# Reading a nanobody interface on FliT

The target is the flagellar protein FliT from Burkholderiaceae, and the binder is a nanobody. Both are numbered sequentially along the chains shown.

Target, FliT: MNSRELAASLLTLSLSIERAALEADWLEAARLGEERSPLLMLLTADADDETRDIARRIQAINESVLTMAAIGKDELQTEYRVAMSRTNATKEYHRIAML

Binder, starting design: EVQLVESGGGLVQAGGSLRLSCAASGFTISSFTSTWYRQAPGKEREWVAAINRRGYLYYADSVKGRFTISRDNSKNTVYLQMNSLKPEDTAVYYCNVFRRISSGTYEDYWGQGTQVTVSS

Backbone model:
Amino acid sequence: MNSRELAASLLTLSLSIERAALEADWLEAARLGEERSPLLMLLTADADDETRDIARRIQAINESVLTMAAIGKDELQTEYRVAMSRTNATKEYHRIAML
Amino acid sequence: EVQLVESGGGLVQAGGSLRLSCAASGFTISSFTSTWYRQAPGKEREWVAAINRRGYLYYADSVKGRFTISRDNSKNTVYLQMNSLKPEDTAVYYCNVFRRISSGTYEDYWGQGTQVTVSS
């Protein structure tokens, strides 16, 4: 899988996470996050401009999802925030977007 | 036949208000999460507001406090009330509904879009 195919897969997963968050389905959002995490580890510093643009889109999606997790009912949203901090997903997207 | 039809767009002066409607036919809109997206020329489509099947409301920071999403199940319609409009709100507004059919996979429908133009 080349860098563009990897970035497209990551974007598809990230959009599904956003949809799960919009449904307040935080267990599904967490499950998708666990599926996405190992794919993030495959991204390289040699990404082309298109891949960097996709990474910036993914960062924007993550910020939106974290904002949704900060409002509403606390129990499931707190579990999501804890799970996301464990995977370092926000830090990885920020790092990738800055490449 | 499944359709979403947006209406209510138009030209309005800054500070004004518009109400967008998204009427569903061929399915029950309350069985889906309903969202409004917008796309300005040369920009990526961005999420604006959502109301899910459980009635939870979500807003993008850029519209929070100015826009209100609502759903009228008896009319099978979702609305976006847009107040205190700014020129940067100028965009084509799209209605989208979605629901999960399996893990990571969603069924969704899109409307055709309605133009909102806010003059200064």
């Amino acid at each position: 899988m080349n860098s563009r195919e990897l970035a497209a897969s990551l974007l598809t997963l990230s959009l599904s996470i956003e949809r799960a968050a919009l449904e307040a389905d935080w267990l599904e959002a967490a499950r998708l996050g666990e599926e996405r995490s190992p794919l993030l580890m495959l991204l390289t510093a040699d990404a082309d401009d298109e891949t960097r643009d996709i990474a910036r889109r993914i960062q924007a999606i993550n910020e939106s999802v974290l904002t949704m997790a900060a409002i509403g009912k606390d129990e499931l949203q707190t579990e999501y925030r804890v799970a996301m901090s464990r995977t370092n997903a926000t830090k990885e997207y920020h790092r990738i977007a800055m490449l | 036949e499944v359709q979403l039809v947006e209406s209510g767009g138009g030209l309005v002066q800054a500070g004004g208000s518009l109400r967008l409607s998204c009427a569903a036919s061929g399915f029950t809109i309350s069985s889906f999460t309903s969202t409004w997206y917008r796309q300005a020329p040369g920009k990526e489509r961005e999420w604006v507001a959502a109301i899910n099947r459980r009635g939870y409301l979500y807003y993008a920071d850029s519209v929070k406090g100015r826009f209100t999403i609502s759903r009228d199940n008896s009319k099978n319609t979702v609305y976006l009330q847009m107040n205190s409009l700014k020129p940067e709100d100028t965009a084509v507004y799209y209605c989208n509904v979605f629901r999960r059919i399996s893990s990571g996979t969603y069924e969704d429908y899109w409307g055709q879009g309605t133009q909102v133009t806010v003059s200064s």

The site is mostly helical. L22, W26, M68 and I71 offer greasy surface, E18, E23, D25, E28, E75 and E79 supply negative charge, and R19 and R57 supply positive charge. In the starting model, the binder's framework residue W47 and CDR2 residue Y58 rest on target L22 and M68. CDR2 residue R53 pairs with target E23. From CDR3, F98 covers R19, L22 and E23, R100 pairs with E28, and D108 pairs with R19.

Structures and outcomes alike are computed, not measured: each swap is judged by how a prediction model rates the interface with and without it. The parent is the best design so far.

## Trial 1: R100->Y with Y106->M

What happens when two CDR3 residues change together, R100 to tyrosine and Y106 to methionine? The pair is strongly disfavored by the calculation, so the parent stays. In the parent, R100 forms a salt bridge with target E28, while Y106 lies against S16 and R19 and hydrogen-bonds to the backbone of A20. The variant has no reliably placed interface to compare. Losing the positive charge opposite E28 may contribute, but the two swaps cannot be separated.

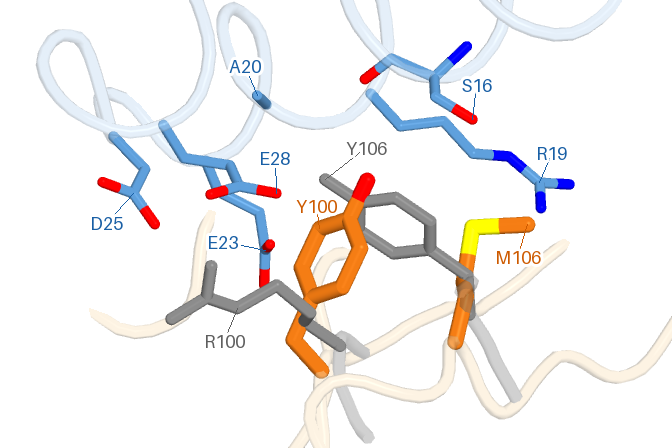
R100->Y and Y106->M laid onto the parent's pose, near target S16, R19, A20, E23, D25 and E28; old side chains are gray, new ones orange and target residues blue. Throughout, dashed lines are the polar contacts of just the one model drawn; the description keeps to bonds found in a majority of the models.

## Trial 2: R53->L with G104->S

Can CDR2 give up the charge at R53 for leucine while CDR3 trades G104 for serine? This double swap is a poorer predicted binder, and the parent is kept. R53 had a salt bridge with target E23, and the backbone of G104 hydrogen-bonded to S16 and E28; neither new residue holds a lasting contact. Binder R100 now reaches E23 and Y37 bonds to E18, but S103 and Y106 lose hydrogen bonds. Leucine cannot replace arginine's charge, a likely part of the cost, though the serine's share is unknown.

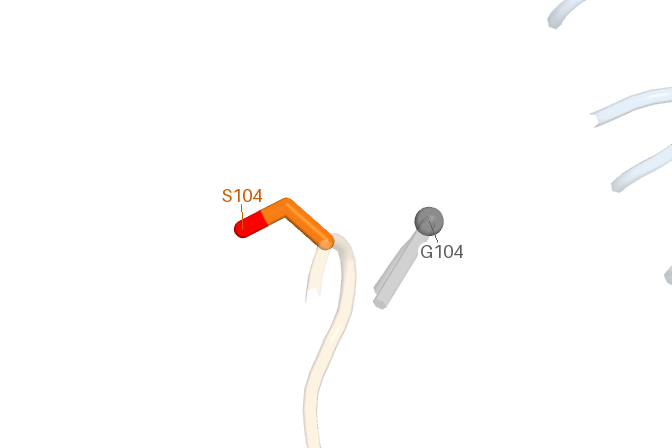
G104->S, with the old binder laid onto the new pose; no target residue is close enough to be drawn.

## Trial 3: Y56->E

What if Y56 in CDR2, which rests on target A24, becomes a glutamate? The swap outperforms the parent in silico and becomes the new parent. E56 itself only grazes A24, so its own contacts do not explain the gain. The changes appear elsewhere: binder Y37 hydrogen-bonds to target E18, and A50 settles against L22.

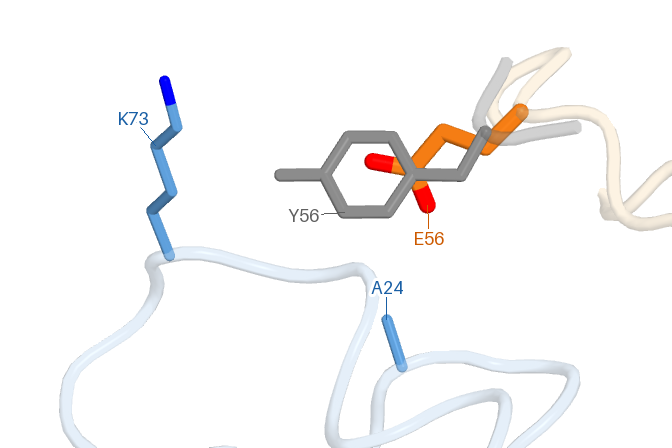
Y56->E in close-up, with target A24 and K73.

## Trial 4: R100->N

In the current parent, R100 forms salt bridges with target D25 and E28. Would asparagine, smaller and uncharged, serve there? It is expected to hurt, so the parent is unchanged. N100 keeps no stable contact with the target. The simplest inference is that this acidic patch favors a positive charge, which asparagine lacks.

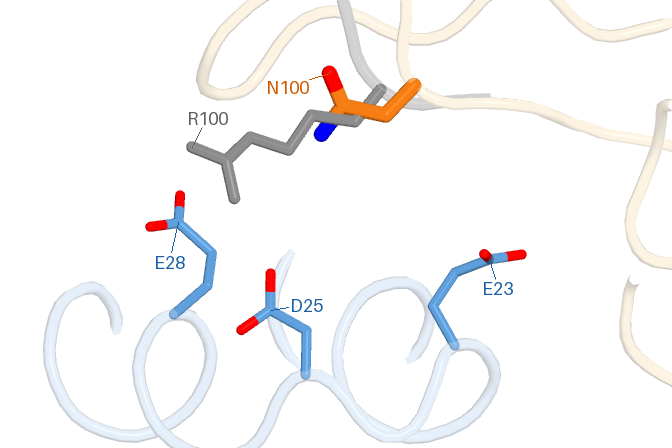
R100->N in close-up, with target E23, D25 and E28.

## Trial 5: R53->K with D108->Q

Does lysine do arginine's job at R53 if D108, in CDR3, becomes glutamine at the same time? The combination underperforms the parent by a wide margin in silico and is dropped. R53 paired with target E23, and D108 paired with R19. Lysine keeps the positive charge, but glutamine removes the negative one facing R19, which may matter. With no dependable pose for the variant, the blame cannot be divided.

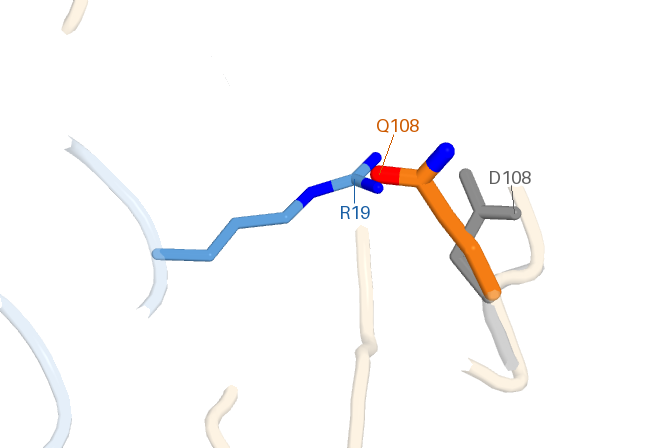
D108->Q laid onto the parent's pose, beside target R19.

## Trial 6: F98->S

How much does the aromatic ring of F98, in CDR3, matter if a small serine takes its place? The variant is a poorer predicted binder, and the parent remains. F98 covers target R19, L22 and E23; S98 keeps only a hydrogen bond to E23. Binder R54 gains a salt bridge with D74 and Y58 gains I71, yet the contacts of A50 and N52 with L22 disappear. Serine is probably too small to fill the phenylalanine's place.

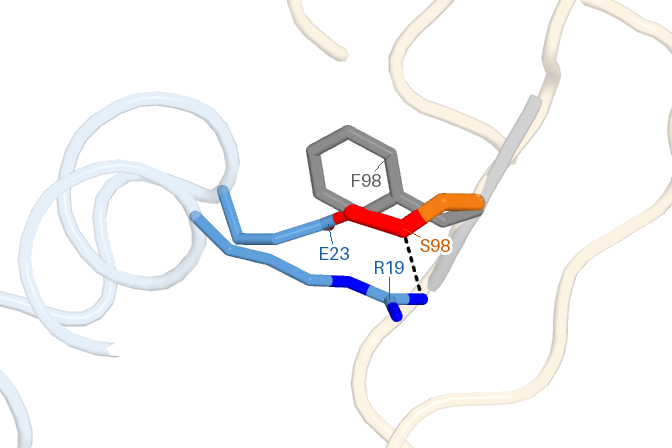
F98->S, with the old binder laid onto the new pose, near target R19 and E23.

## Trial 7: L57->T with Y59->W

Two CDR2 residues without steady target contacts change here: L57 to threonine and Y59 to tryptophan. Does the pair find anything to hold? It does: this is a better predicted binder and the new parent. W59 now lies against target I71, while T57 just brushes it. Binder Y58 also shifts, gaining I71 and losing L22. Tryptophan's large, greasy surface suits I71, a plausible source of the gain, though the threonine came with it.

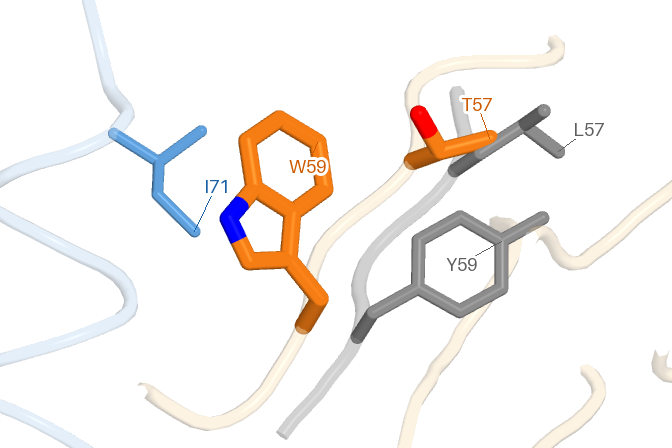
L57->T and Y59->W in close-up, with target I71.

## Trial 8: Y58->M with W59->D

Now consider the same stretch of CDR2 with Y58 as methionine and W59 as aspartate. The calculation strongly disfavors this pair, and the parent is retained. M58 still touches target L22 and M68 but not I71, and D59 has no steady contact at all. Binder N52 also loses its bond to the backbone of L22, and D108 no longer rests on R19. A charged, small aspartate is a poor match for greasy I71, which may explain part of the loss.

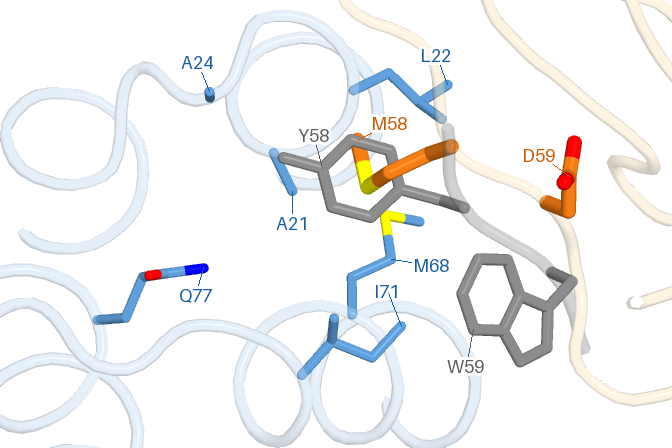
Y58->M and W59->D in close-up, with target A21, L22, A24, M68, I71 and Q77.

## Trial 9: R100->H

Is histidine, a ring that is mostly uncharged at neutral pH, an adequate stand-in for R100? The swap is expected to hurt badly, so the parent stands. R100 pairs with target D25 and E28, whereas the histidine variant yields no trustworthy arrangement. Weaker positive charge beside two acids is a reasonable explanation, in line with the asparagine result.

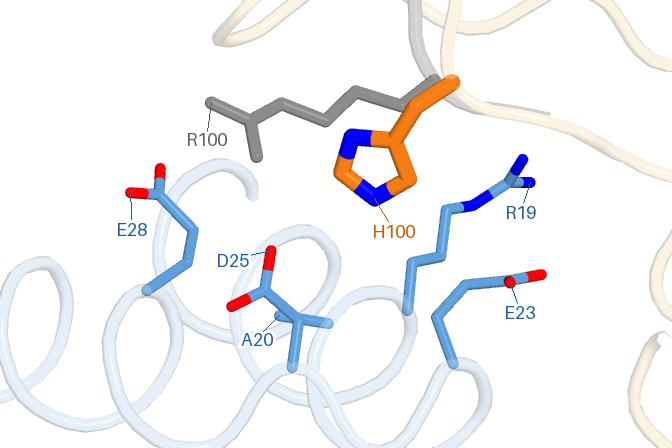
R100->H in close-up, with target R19, A20, E23, D25 and E28.

## Trial 10: E56->Q with F98->N

What if E56 loses its charge to glutamine while F98 becomes asparagine? Together they make a much poorer predicted binder, and neither is carried forward. E56 was only skimming target A24, while F98 was covering R19, L22 and E23. The model offers no firm placement for the variant. Replacing a greasy ring with a small polar group is the likelier problem, but the pair does not prove it.

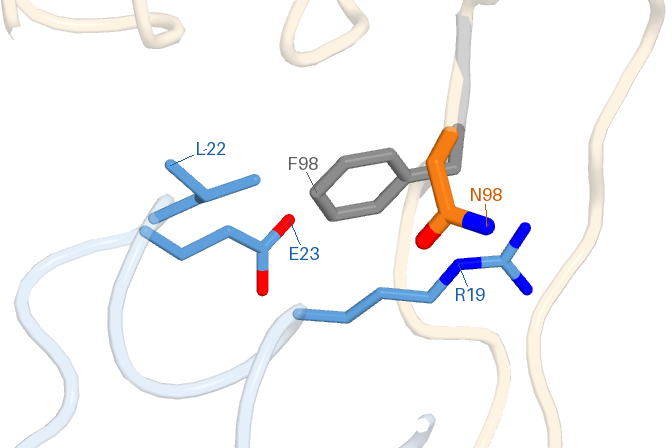
F98->N laid onto the parent's pose, near target R19, L22 and E23.

## Trial 11: F98->R

Arginine is long, and target E23 is close by. Could it replace F98? The calculation disfavors it heavily, leaving the parent in place. The aromatic contact with R19, L22 and E23 gives way to an interface the model cannot place with confidence. One likely difficulty is the positive charge brought near R19, which E23 does not appear to offset.

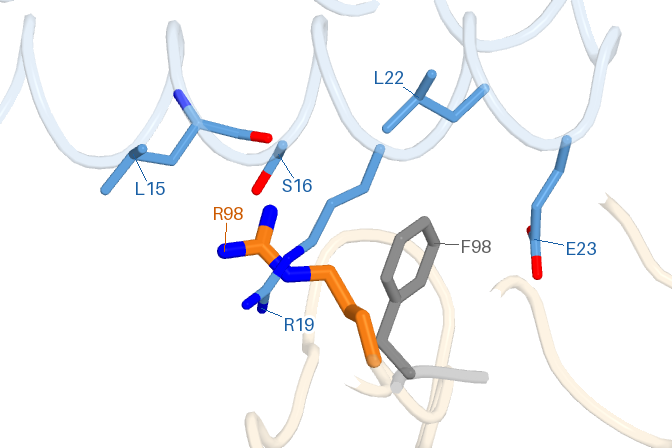
F98->R laid onto the parent's pose, near target L15, S16, R19, L22 and E23.

## Trial 12: E56->Y with T105->G

Position 56 returns to its original tyrosine, and T105, a CDR3 residue without steady target contact, becomes glycine. Is the return a step back? No: the pair outperforms the parent in silico and replaces it. Y56 now rests on target A24 and Q77 and hydrogen-bonds to E79, more than it did at the start. Binder Y58 regains L22, while R100 loses E28. Tyrosine can combine ring contact with a hydrogen bond, which may help here, but glycine's contribution is not isolated.

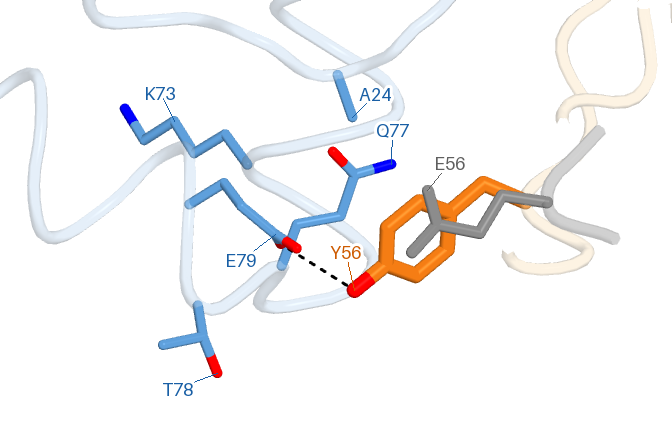
E56->Y in close-up, with target A24, K73, Q77, T78 and E79.

## Trial 13: R53->Y with F98->P

Can tyrosine at R53 and proline at F98 hold the same ground? The double swap is a far poorer predicted binder, and the parent is kept. It puts at risk R53's salt bridge with target E23 and F98's cover over R19, L22 and E23, and no credible pose emerges. Tyrosine lacks arginine's charge and proline lacks the aromatic ring; either could be responsible.

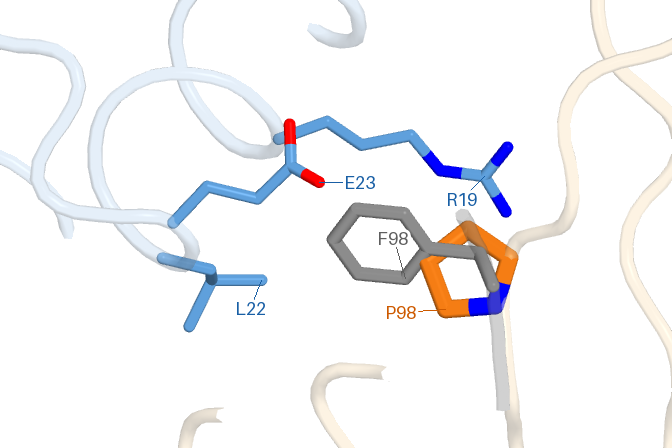
F98->P laid onto the parent's pose, near target R19, L22 and E23.

## Trial 14: T35->E with F98->L

Leucine keeps F98 greasy but not aromatic. How does it fare when T35, in CDR1, also becomes glutamate? The pair is expected to hurt severely, so the parent is unchanged. T35 only skirts target L22, and a charge beside that greasy residue is unpromising. The model does not resolve the new interface, so leucine alone remains unjudged.

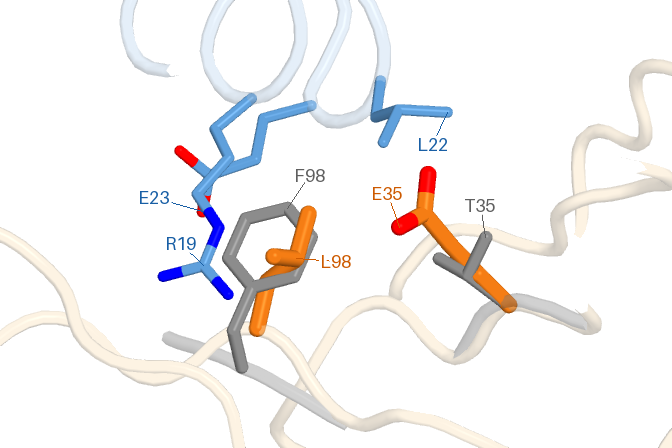
T35->E and F98->L laid onto the parent's pose, near target R19, L22 and E23.

## Trial 15: F98->Q

Would glutamine, longer than serine but still polar, suit position 98? It underperforms badly in silico, and F98 stays in the parent. The ring's contacts with target R19, L22 and E23 have no dependable successor. Glutamine's polar end is probably a poor substitute for an aromatic surface over L22.

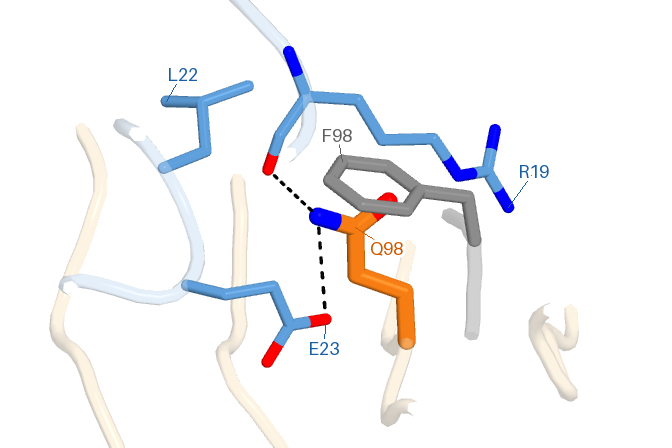
F98->Q in close-up, with target R19, L22 and E23.

## Trial 16: A50->I with Y106->Q

What if A50, in CDR2, grows to isoleucine while Y106, in CDR3, becomes glutamine? The calculation comes out strongly against the pair, and the parent survives. A50 has only a marginal touch on target L22, while Y106 rests on R19. Glutamine gives up the aromatic ring, and isoleucine adds bulk; without a settled pose, the contacts cannot say which matters more.

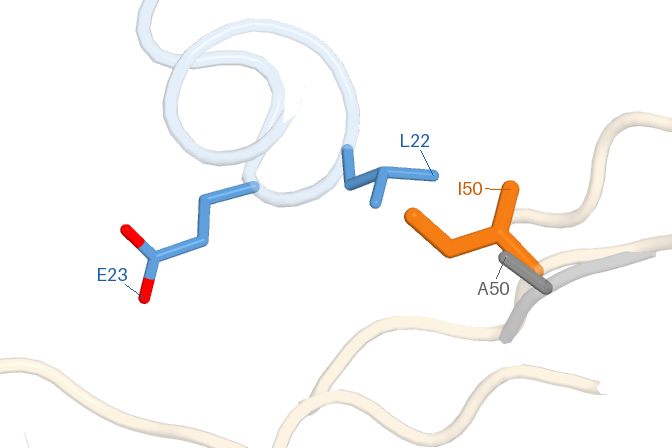
A50->I laid onto the parent's pose, near target L22 and E23.

## Trial 17: F98->R

The parent now carries Y56 and G105. Does that altered setting make arginine acceptable at F98? It does not: the swap is again a much poorer predicted binder, and the parent is retained. F98 still covers target R19, L22 and E23, and the arginine version again lacks a convincing pose. The earlier inference still fits: a positive charge near R19 is unwelcome.

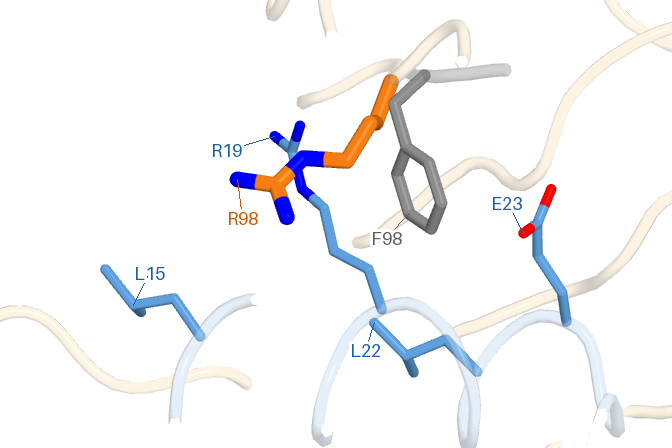
F98->R laid onto the parent's pose, near target L15, R19, L22 and E23.

## The best design and what the site wants

The best design is the parent set in trial 12. It differs from the start by L57->T, Y59->W and T105->G, and is a far better predicted binder than the start.

Final binder: EVQLVESGGGLVQAGGSLRLSCAASGFTISSFTSTWYRQAPGKEREWVAAINRRGYTYWADSVKGRFTISRDNSKNTVYLQMNSLKPEDTAVYYCNVFRRISSGGYEDYWGQGTQVTVSS

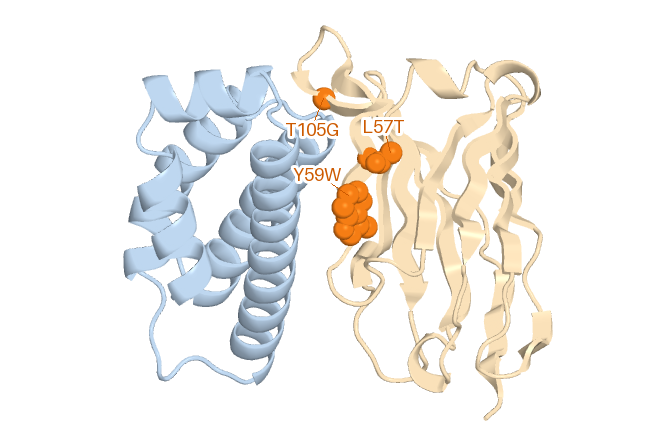
The whole final complex, with the target pale blue, the binder pale orange and the side chains that differ from the start as orange spheres.

The predictions favor an aromatic side chain at binder F98, over target R19, L22 and E23. Serine, glutamine and arginine each fail there alone; asparagine, proline and leucine fail only in company, so their evidence is weaker. R100 should keep its full positive charge for the acidic patch: asparagine and histidine both lose alone, although its modelled partner shifts to E23 in the final design.

In CDR2, large aromatic residues suit the greasy surface. Y58 spans L22, W26, M68 and I71, and W59 meets I71; aspartate at 59 is best avoided, though it was tried only beside a change at 58. Position 56 depends on its setting: glutamate helped early, then tyrosine, arriving with G105, did better.

R53 pairs with E23, D108 with R19, and Y106 rests on R19. Keeping all three is the cautious choice, since every replacement there lost, but always alongside another swap. W47 also covers L22 and M68 but was never varied, so its importance is only inferred from its contacts.